The chemical problem at this site is how to bind a surface made largely of β-strands. The target, a DUF190 domain-containing protein from Streptomyces, offers backbone groups that can pair with an incoming strand, flanked by hydrophobic side chains and interspersed with charged ones. A binder has to accommodate all three kinds of chemistry at once. Every structure described here, and every gain, loss or absence of change, is a computed estimate and not a measurement.

The target sequence is: MSFHTREAVRLTVMLDDTDTWHHKPMCSEIVHRAHRAGLAGASIFHGMEGFGGRQVVHTTRLLSMADDLPVAVVVVDTEEHVEAFLPRLEELGIEGLITVEPVRVVCFGDERAPER

The starting design, a 63-residue minibinder, is: MIFDIDGYSVEAQPRLNGKRLEVLMKVKGQNYFVFAPVDPENDDLEEIIREMAEVVVEDYKNQ

The two are predicted to dock like this:
Amino acid sequence: MSFHTREAVRLTVMLDDTDTWHHKPMCSEIVHRAHRAGLAGASIFHGMEGFGGRQVVHTTRLLSMADDLPVAVVVVDTEEHVEAFLPRLEELGIEGLITVEPVRVVCFGDERAPER
Amino acid sequence: MIFDIDGYSVEAQPRLNGKRLEVLMKVKGQNYFVFAPVDPENDDLEEIIREMAEVVVEDYKNQ
């Protein structure tokens, strides 16, 4: 299986899938802004128990947010591009967790034209 | 999902974006973002993710 690797930065925006910006899904707006900013890509990961951990608060009454599922918008790009994007993200007034972390990218099926 | 490859635990969170399989992986605290073209109607996606994890573990070991 042919692949290549590179170092990059992972920007993660944790949201609720009901969060909106001007009556549209917040996650979609973030993806659109990333695309307009020319970032290499943005992906929406629908909240899985494994994404945010499986912390269930056990009390004498179970309070379940019956799968108002956490959503993670993930952008992978260079540090410079991610840092330049943060102000556009800040304009949205996001209350969820935003993290920036190093990430190693493994890309299979290189889309670049190989030499010959 | 979690794979055990060569004694390494690989956490994997897959997402299908059309015909592109995207996987957030973590090995020993190191973050990986892995992607490949797939045929979702015909491919065994779990097997592909396992193969991706094997490559990730090999990459991790060679750093």
């Amino acid at each position: 299986m042919s692949f290549h690797t590179r170092e990059a930065v992972r920007l993660t925006v944790m949201l609720d899938d009901t969060d909106t910006w001007h009556h549209k899904p917040m996650c979609s707006e973030i993806v659109h802004r990333a695309h307009r900013a020319g970032l290499a890509g943005a992906s929406i990961f629908h909240g899985m128990e494994g994404f945010g951990g499986r912390q269930v608060v056990h009390t004498t009454r179970l309070l379940s947010m019956a799968d108002d599922l956490p959503v993670a918008v993930v952008v992978v790009d260079t540090e410079e591009h991610v840092e330049a994007f943060l102000p556009r993200l800040e304009e949205l007034g996001i209350e969820g967790l935003i993290t920036v972390e190093p990430v190693r990218v493994v890309c299979f099926g290189d889309e670049r034209a190989p030499e010959r | 999902m979690i794979f055990d490859i060569d004694g390494y635990s690989v956490e994997a969170q897959p997402r299908l974006n059309g015909k592109r399989l995207e996987v957030l992986m973590k090995v020993k605290g190191q973050n990986y973002f892995v992607f490949a073209p797939v045929d979702p109607e015909n491919d065994d996606l779990e097997e592909i993710i396992r193969e991706m994890a094997e490559v990730v573990v090999e990459d991790y070991k060679n750093q």

In the starting model, the binder's fourth strand pairs with the target through backbone hydrogen bonds to Arg104, Val106 and Phe108. The binder's second and third strands reach the target around Phe45, while its helix lies against the target's Phe3, Phe108 and Arg104. Each trial edits the baseline, meaning the best design so far, and is compared with it. All edits are in the binder.

The first trial, Q63E, alters the terminal Gln63, which rests against the target's Arg104. Predicted affinity decreases. Glu63 keeps that contact and adds a salt bridge, and the binder's Asn31 gains a hydrogen bond to the backbone of the target's Pro102. However, the new carboxylate also lies near the target's Glu7, and repulsion there may outweigh the gains.

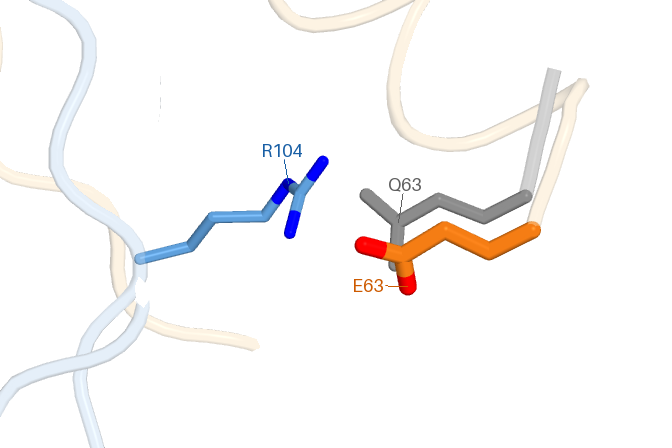
Q63E beside the target's Arg104, with the old side chain in gray, the new one in orange and target residues in blue. These views use one predicted model apiece and draw its polar contacts as dashes; the discussion ignores those that don't recur across predictions.

V56Q changes a helix residue that only grazes the target's Val106. The variant is a much poorer predicted binder, with no reliable placement on the target. So faint a contact does not explain the loss, though a polar amide might disturb the packing of the helix within the binder.

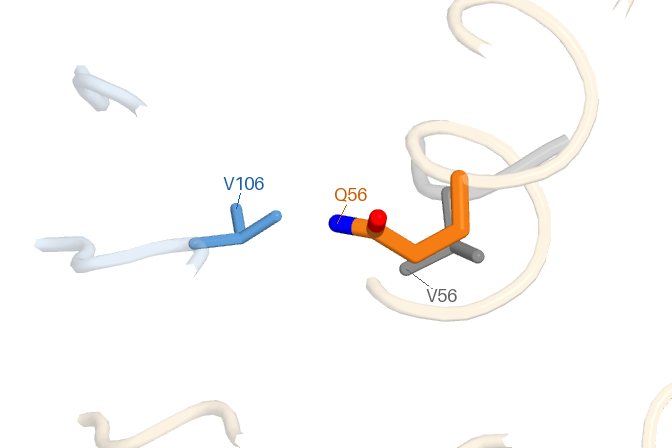
V56Q near the target's Val106, with the variant overlaid on the baseline pose.

The next trial combines R15Q, N31E, F33I and Q63Y. Arg15 hydrogen-bonds to the backbone of the target's Ile44 and lies against Ile44 and Phe45. Asn31 hydrogen-bonds to the target's Glu101 and touches Val103, Phe33 meets Val76, and Gln63 meets Arg104. The set is predicted to destabilize the complex severely, leaving no credible pose. Putting an acid where Asn31 engaged a glutamate is one plausible cause, but the edits cannot be separated.

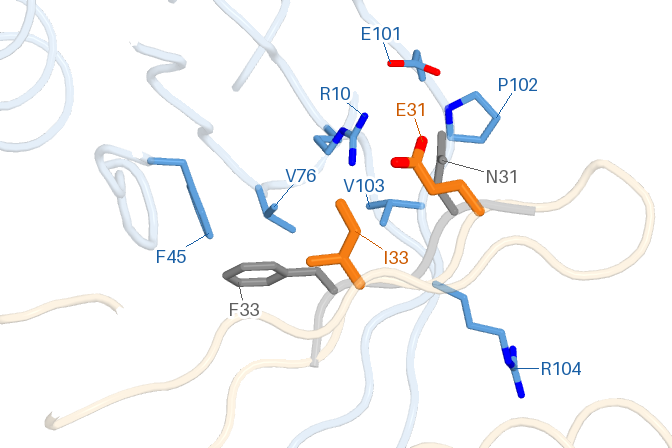
F33I and N31E overlaid on the baseline pose, with target residues including Val76, Glu101 and Val103.

F33A, M52Q, V56L and Q63E together replace side chains that touch the target's Val76, Phe108, Val106 (faintly) and Arg104, respectively. Predicted affinity is far lower, and the binding geometry becomes uncertain. Removing a ring and making a hydrophobic contact polar could each add to the cost already seen for Q63E.

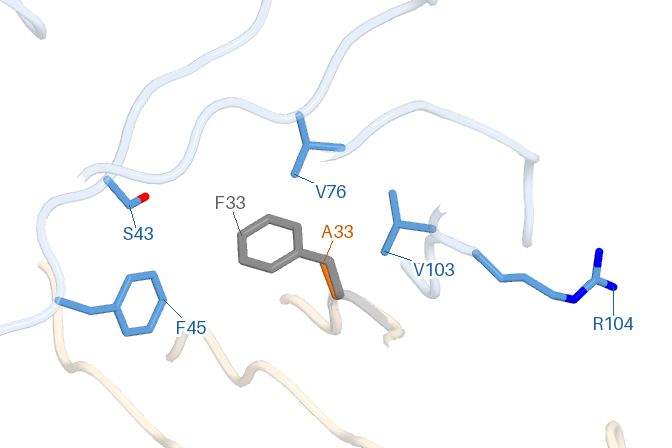
F33A overlaid on the baseline pose, near the target's Phe45, Val76 and Val103.

N31M, F33I, F35I and Q63D follow. Asn31, Phe33 and Phe35 all belong to the pairing strand, where they meet the target's Glu101, Val76 and Cys107, while Gln63 lies on Arg104. The combination is predicted to impair binding greatly, and no dependable complex emerges. Methionine cannot reproduce the amide's hydrogen bond and isoleucine has less reach than phenylalanine, but neither can be singled out.

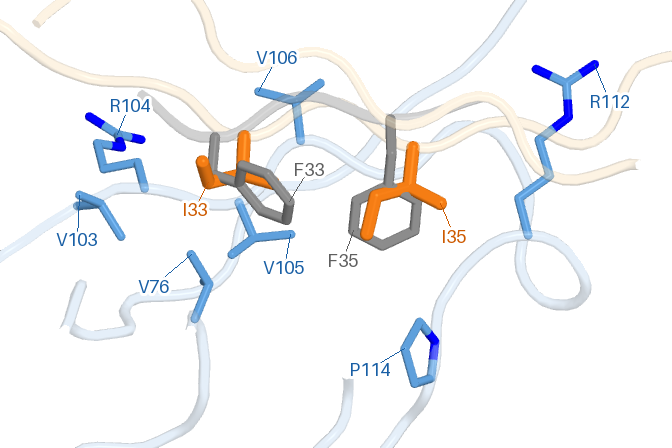
F33I and F35I with target residues including Val76, Val105 and Val106.

Y32W enlarges a ring on the same strand that lies across the target's Arg104 and Val106. Predicted affinity decreases sharply. Trp32 retains Arg104 but loses Val106, and the binder's Asp59 and Gln63 no longer pack against Arg104, although Asn31 picks up the target's Arg10. The bulkier indole probably disrupts a cluster into which tyrosine fits closely.

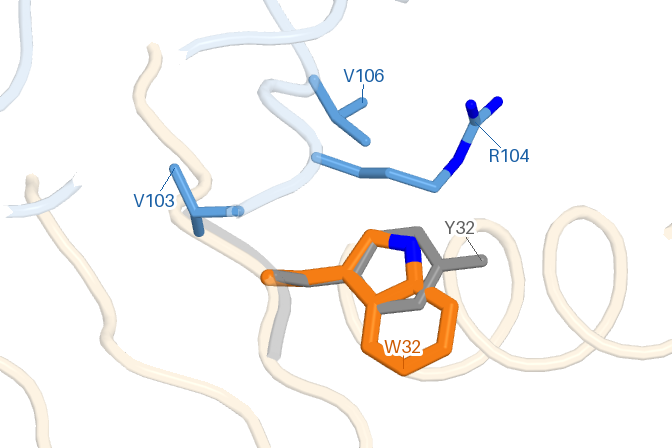
Y32W with the target's Val103, Arg104 and Val106.

V34E places an acid where Val34 nestles against the target's Val106 and Phe108. This is predicted to destabilize the complex strongly, and the binder cannot be positioned with confidence. A carboxylate between those hydrophobic groups would probably lose its water without gaining a partner, and glutamate also favors a strand less than valine does.

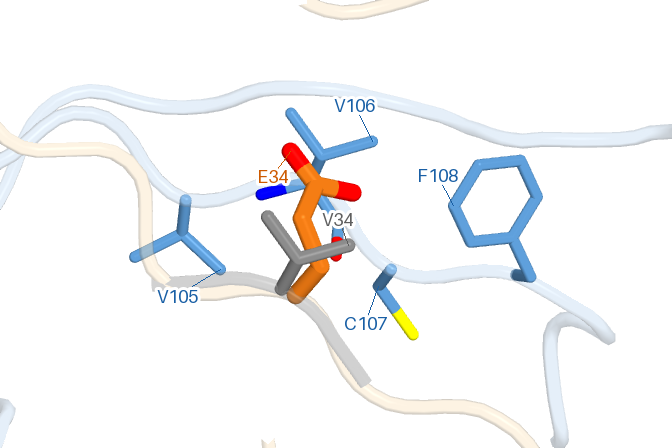
V34E overlaid on the baseline pose, along the target's Val105 to Phe108.

F33W acts on the ring that touches the target's Val76, at a residue whose backbone pairs with Arg104 and Val106. Predicted affinity is much lower, with no trustworthy pose. The space may be too confined for an indole, and any crowding here could strain the strand pairing itself.

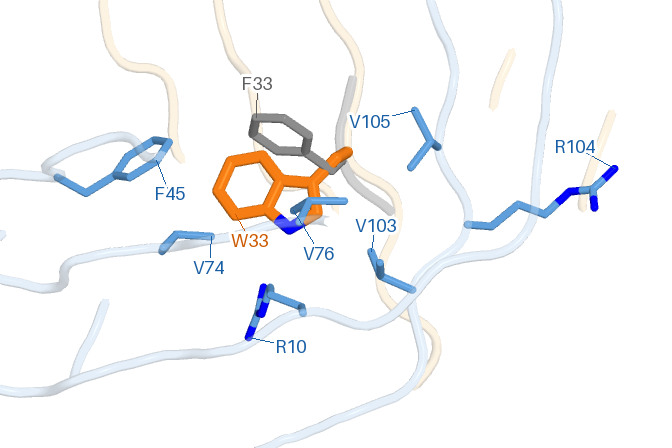
F33W overlaid on the baseline pose, among target residues including Phe45, Val74, Val76 and Val105.

R15L exchanges the arginine that lies on the target's Ile44 and Phe45 and hydrogen-bonds to the Ile44 backbone. Predicted affinity increases, and the edit is carried forward into a new baseline. Leu15 touches only Phe45, so a hydrogen bond has been given up. A compact hydrocarbon probably suits the aromatic surface better than a long, flexible, charged side chain that is costly to immobilize and desolvate.

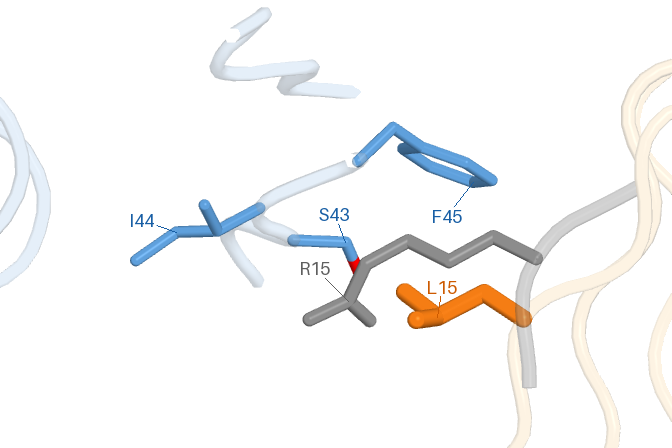
R15L with the target's Ser43, Ile44 and Phe45.

Q30R lengthens a side chain that makes only glancing contact with the target's Arg104. Predicted affinity is essentially unchanged, and the edit is not retained. Arg30 forms a salt bridge with the target's Glu7 but also approaches the positive Arg104, and the two effects may cancel. As with Q63E, a charge that attracts one of these neighbors is liable to repel the other.

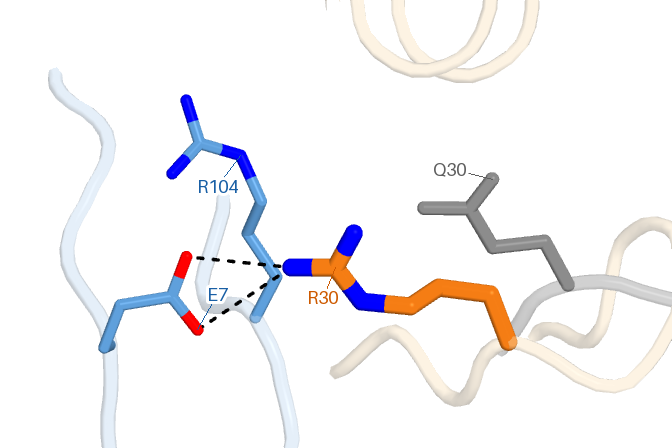
Q30R with the target's Glu7 and Arg104.

E22D, L24M, Y32Q and M52F are tried together. Glu22 hydrogen-bonds to the target's Ser43, Leu24 sits on Phe45 and Val74, Tyr32 covers Arg104 and Val106, and Met52 touches Phe108. The result is a far poorer predicted binder whose position is unresolved. A shorter acid may fail to reach the serine, and glutamine lacks the tyrosine's flat face, but the individual costs are unknown.

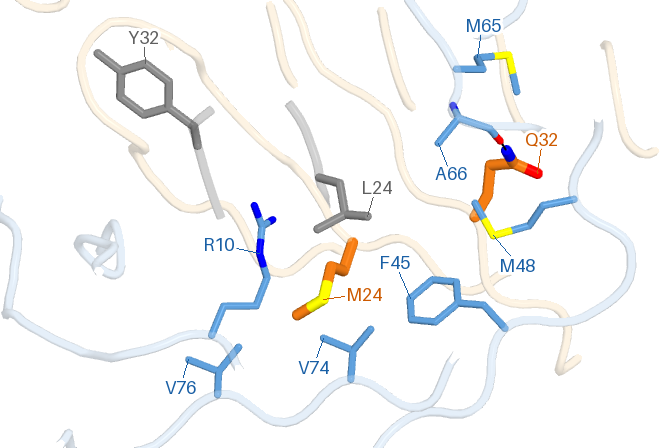
L24M and Y32Q with target residues including Phe45, Met48, Val74 and Val76.

Another trial joins F35Q to three helix edits, M52Y, V55I and D59E. In this baseline Phe35 touches the target's Val105 and Cys107, Met52 meets Phe108, Val55 meets Phe3 and Phe108, and Asp59 forms a salt bridge with Arg104. Predicted affinity decreases steeply, and no convincing pose is found. All three helix replacements are larger, so together they may crowd that face.

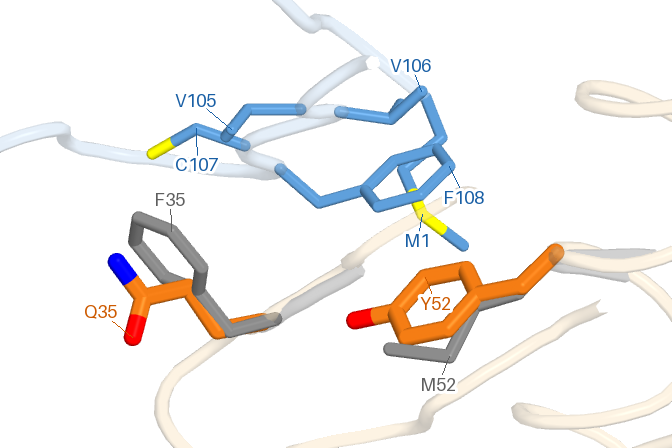
F35Q and M52Y overlaid on the baseline pose, with the target's Met1 and Val105 to Phe108.

M52K alters only the methionine that leans on the target's Phe108. It is predicted to impair binding severely, and the model no longer defines a clear complex. Lysine is similarly long and flexible, which suggests that its charged tip is what this hydrophobic spot tolerates badly.

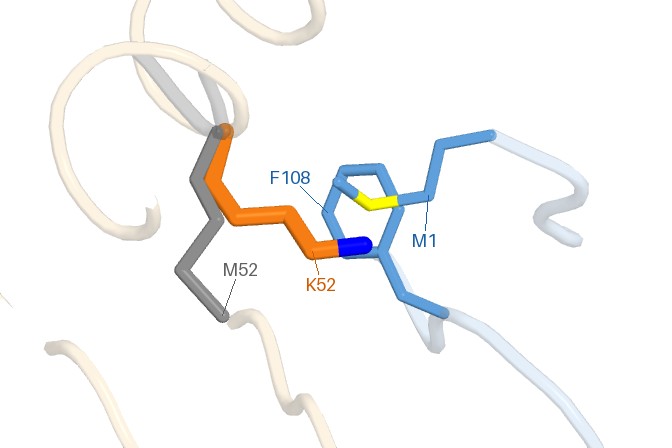
M52K overlaid on the baseline pose, near the target's Met1 and Phe108.

L24E, Y32M, F33A and F35W change the residues that cover the target's Phe45 and Val74, Arg104 and Val106, Val76, and Val105 and Cys107, respectively. Predicted affinity is far lower, without a reliable pose. Introducing a charge at a hydrophobic contact while removing two rings and enlarging another offers several possible causes.

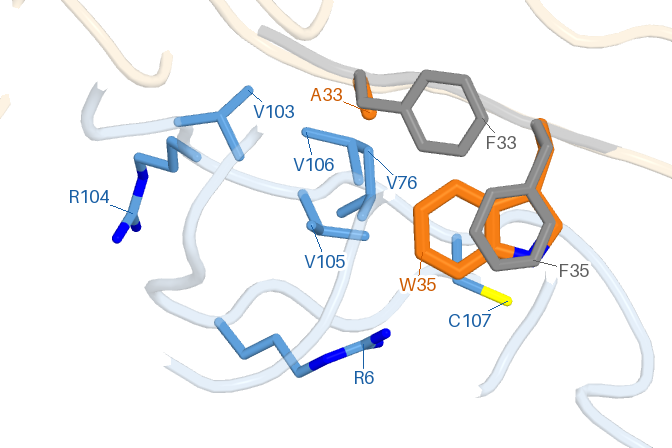
F35W and F33A overlaid on the baseline pose, with target residues including Val76, Val105 and Cys107.

Q30F, N31K, V34T and V55A are then combined. Gln30 skims the target's Arg104, Asn31 engages Glu101 and Val103, and Val34 and Val55 both contact Phe108. The edits are predicted to destabilize the complex greatly, and the binder's placement is again doubtful. Making one valine polar and trimming the other could weaken the cover over Phe108, although the other edits may contribute.

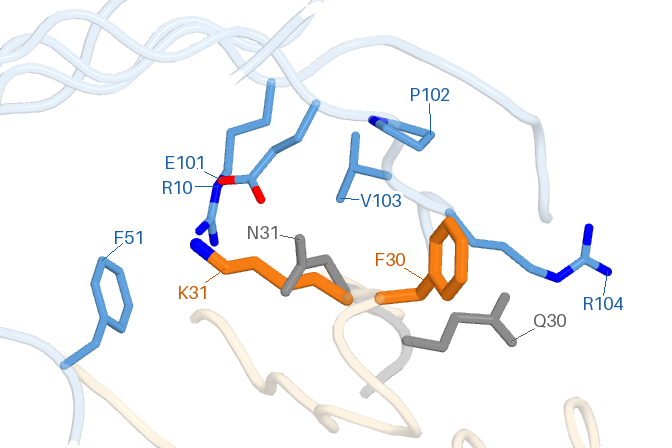
N31K and Q30F overlaid on the baseline pose, with target residues including Arg10, Glu101 and Arg104.

Q13L replaces a glutamine on the second strand that just brushes the target's Phe45 and Met48. The variant is a poorer predicted binder and is set aside. Leu13 does settle against Phe45, an apparently suitable pairing, so the contacts do not account for the decline.

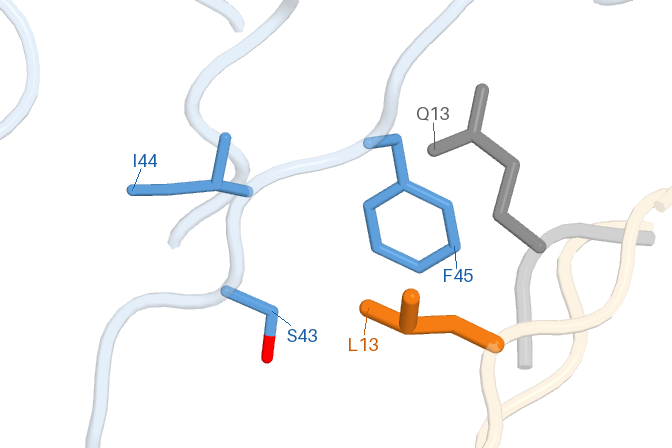
Q13L near the target's Ser43, Ile44 and Phe45, with the baseline binder overlaid on the variant's pose.

Q13L is next tried with N17V, Q30R and F35E. Gln13, Asn17 and Gln30 have only marginal contacts, with the target's Phe45 and Met48, Ser43, and Arg104 respectively, while Phe35 lies on Val105 and Cys107. This set is predicted to improve binding, and all four edits enter the baseline. Leu13 now reaches Phe45, Met48 and Phe51. The binder's Glu11 gains contact with Phe51 and a hydrogen bond to the backbone of the target's Gly52, and its Leu24 gains Phe51 while losing Val74. Glu35 preserves the backbone pairing and the Cys107 contact, whereas Val17 and Arg30 have no persistent partners.

Closer engagement of the target's Phe51 loop is a likely source of the gain, yet no single edit can take the credit. On their own, Q13L lowers predicted affinity and Q30R leaves it about level, so the effect appears to depend on context or on the other two edits.

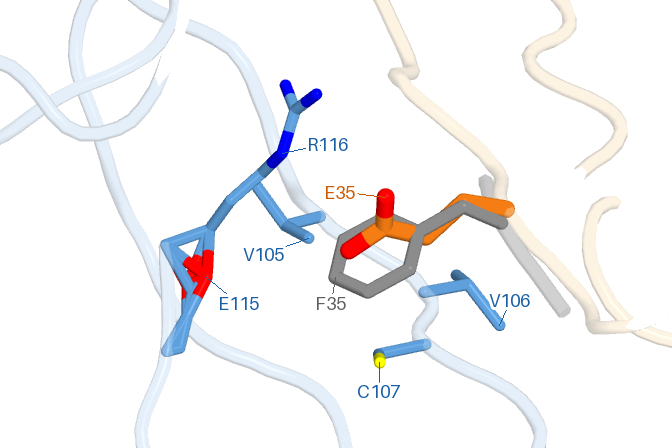
F35E with the target's Val105, Val106, Cys107, Glu115 and Arg116.

M52E puts an acid in place of the methionine that contacts the target's Phe108. Predicted affinity decreases greatly, and the baseline stands. The binder adopts a different pose, in which Glu52 has no lasting contact with the target. Together with M52K, this suggests that a charge of either sign is unsuitable here.

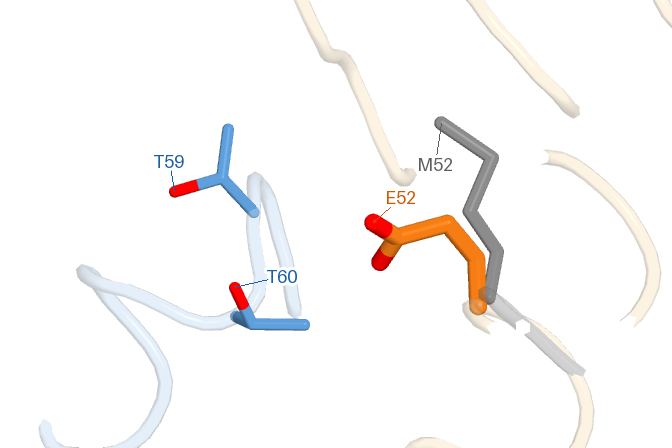
M52E near the target's Thr59 and Thr60, with the baseline binder overlaid on the variant's pose.

The best design overall carries R15L together with Q13L, N17V, Q30R and F35E. Its predicted affinity is far higher than that of the starting design, and its interface is modelled with confidence.

Its sequence is: MIFDIDGYSVEALPLLVGKRLEVLMKVKGRNYFVEAPVDPENDDLEEIIREMAEVVVEDYKNQ

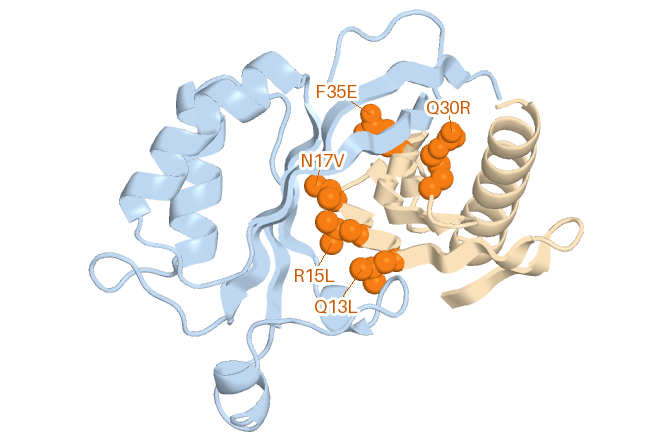
The whole final complex, with the target in pale blue, the binder in pale orange and the side chains that differ from the start as orange spheres.

For this target, the predictions favor a binder whose residues 31 to 35 pair with the backbone of the target's Arg104, Val106 and Phe108. Along that binder strand they favor Tyr32 over Arg104 and Val106, Phe33 against Val76, and a small hydrophobic Val34 against Val106 and Phe108. Position 35 can hold glutamate, at least in the final combination. On the helix, they favor nonpolar Met52 beside Phe108 and valine at position 56. The best design also keeps Val55 on the target's Phe3 and Phe108, and the polar links from Glu22 to Ser43, Asn31 to Glu101 and Asp59 to Arg104, though none of these is tested alone.

The target's patch of Phe45, Met48 and Phe51 is best served in these models by leucines at binder positions 15 and 24, with one at position 13 favored only alongside its companion edits. The predictions argue against tryptophan at positions 32 and 33, charges at 34 and 52, and glutamine at 56. They also give no reason to add a charge at 30 or 63 for the sake of a salt bridge, since the target's Glu7 and Arg104 are both within reach.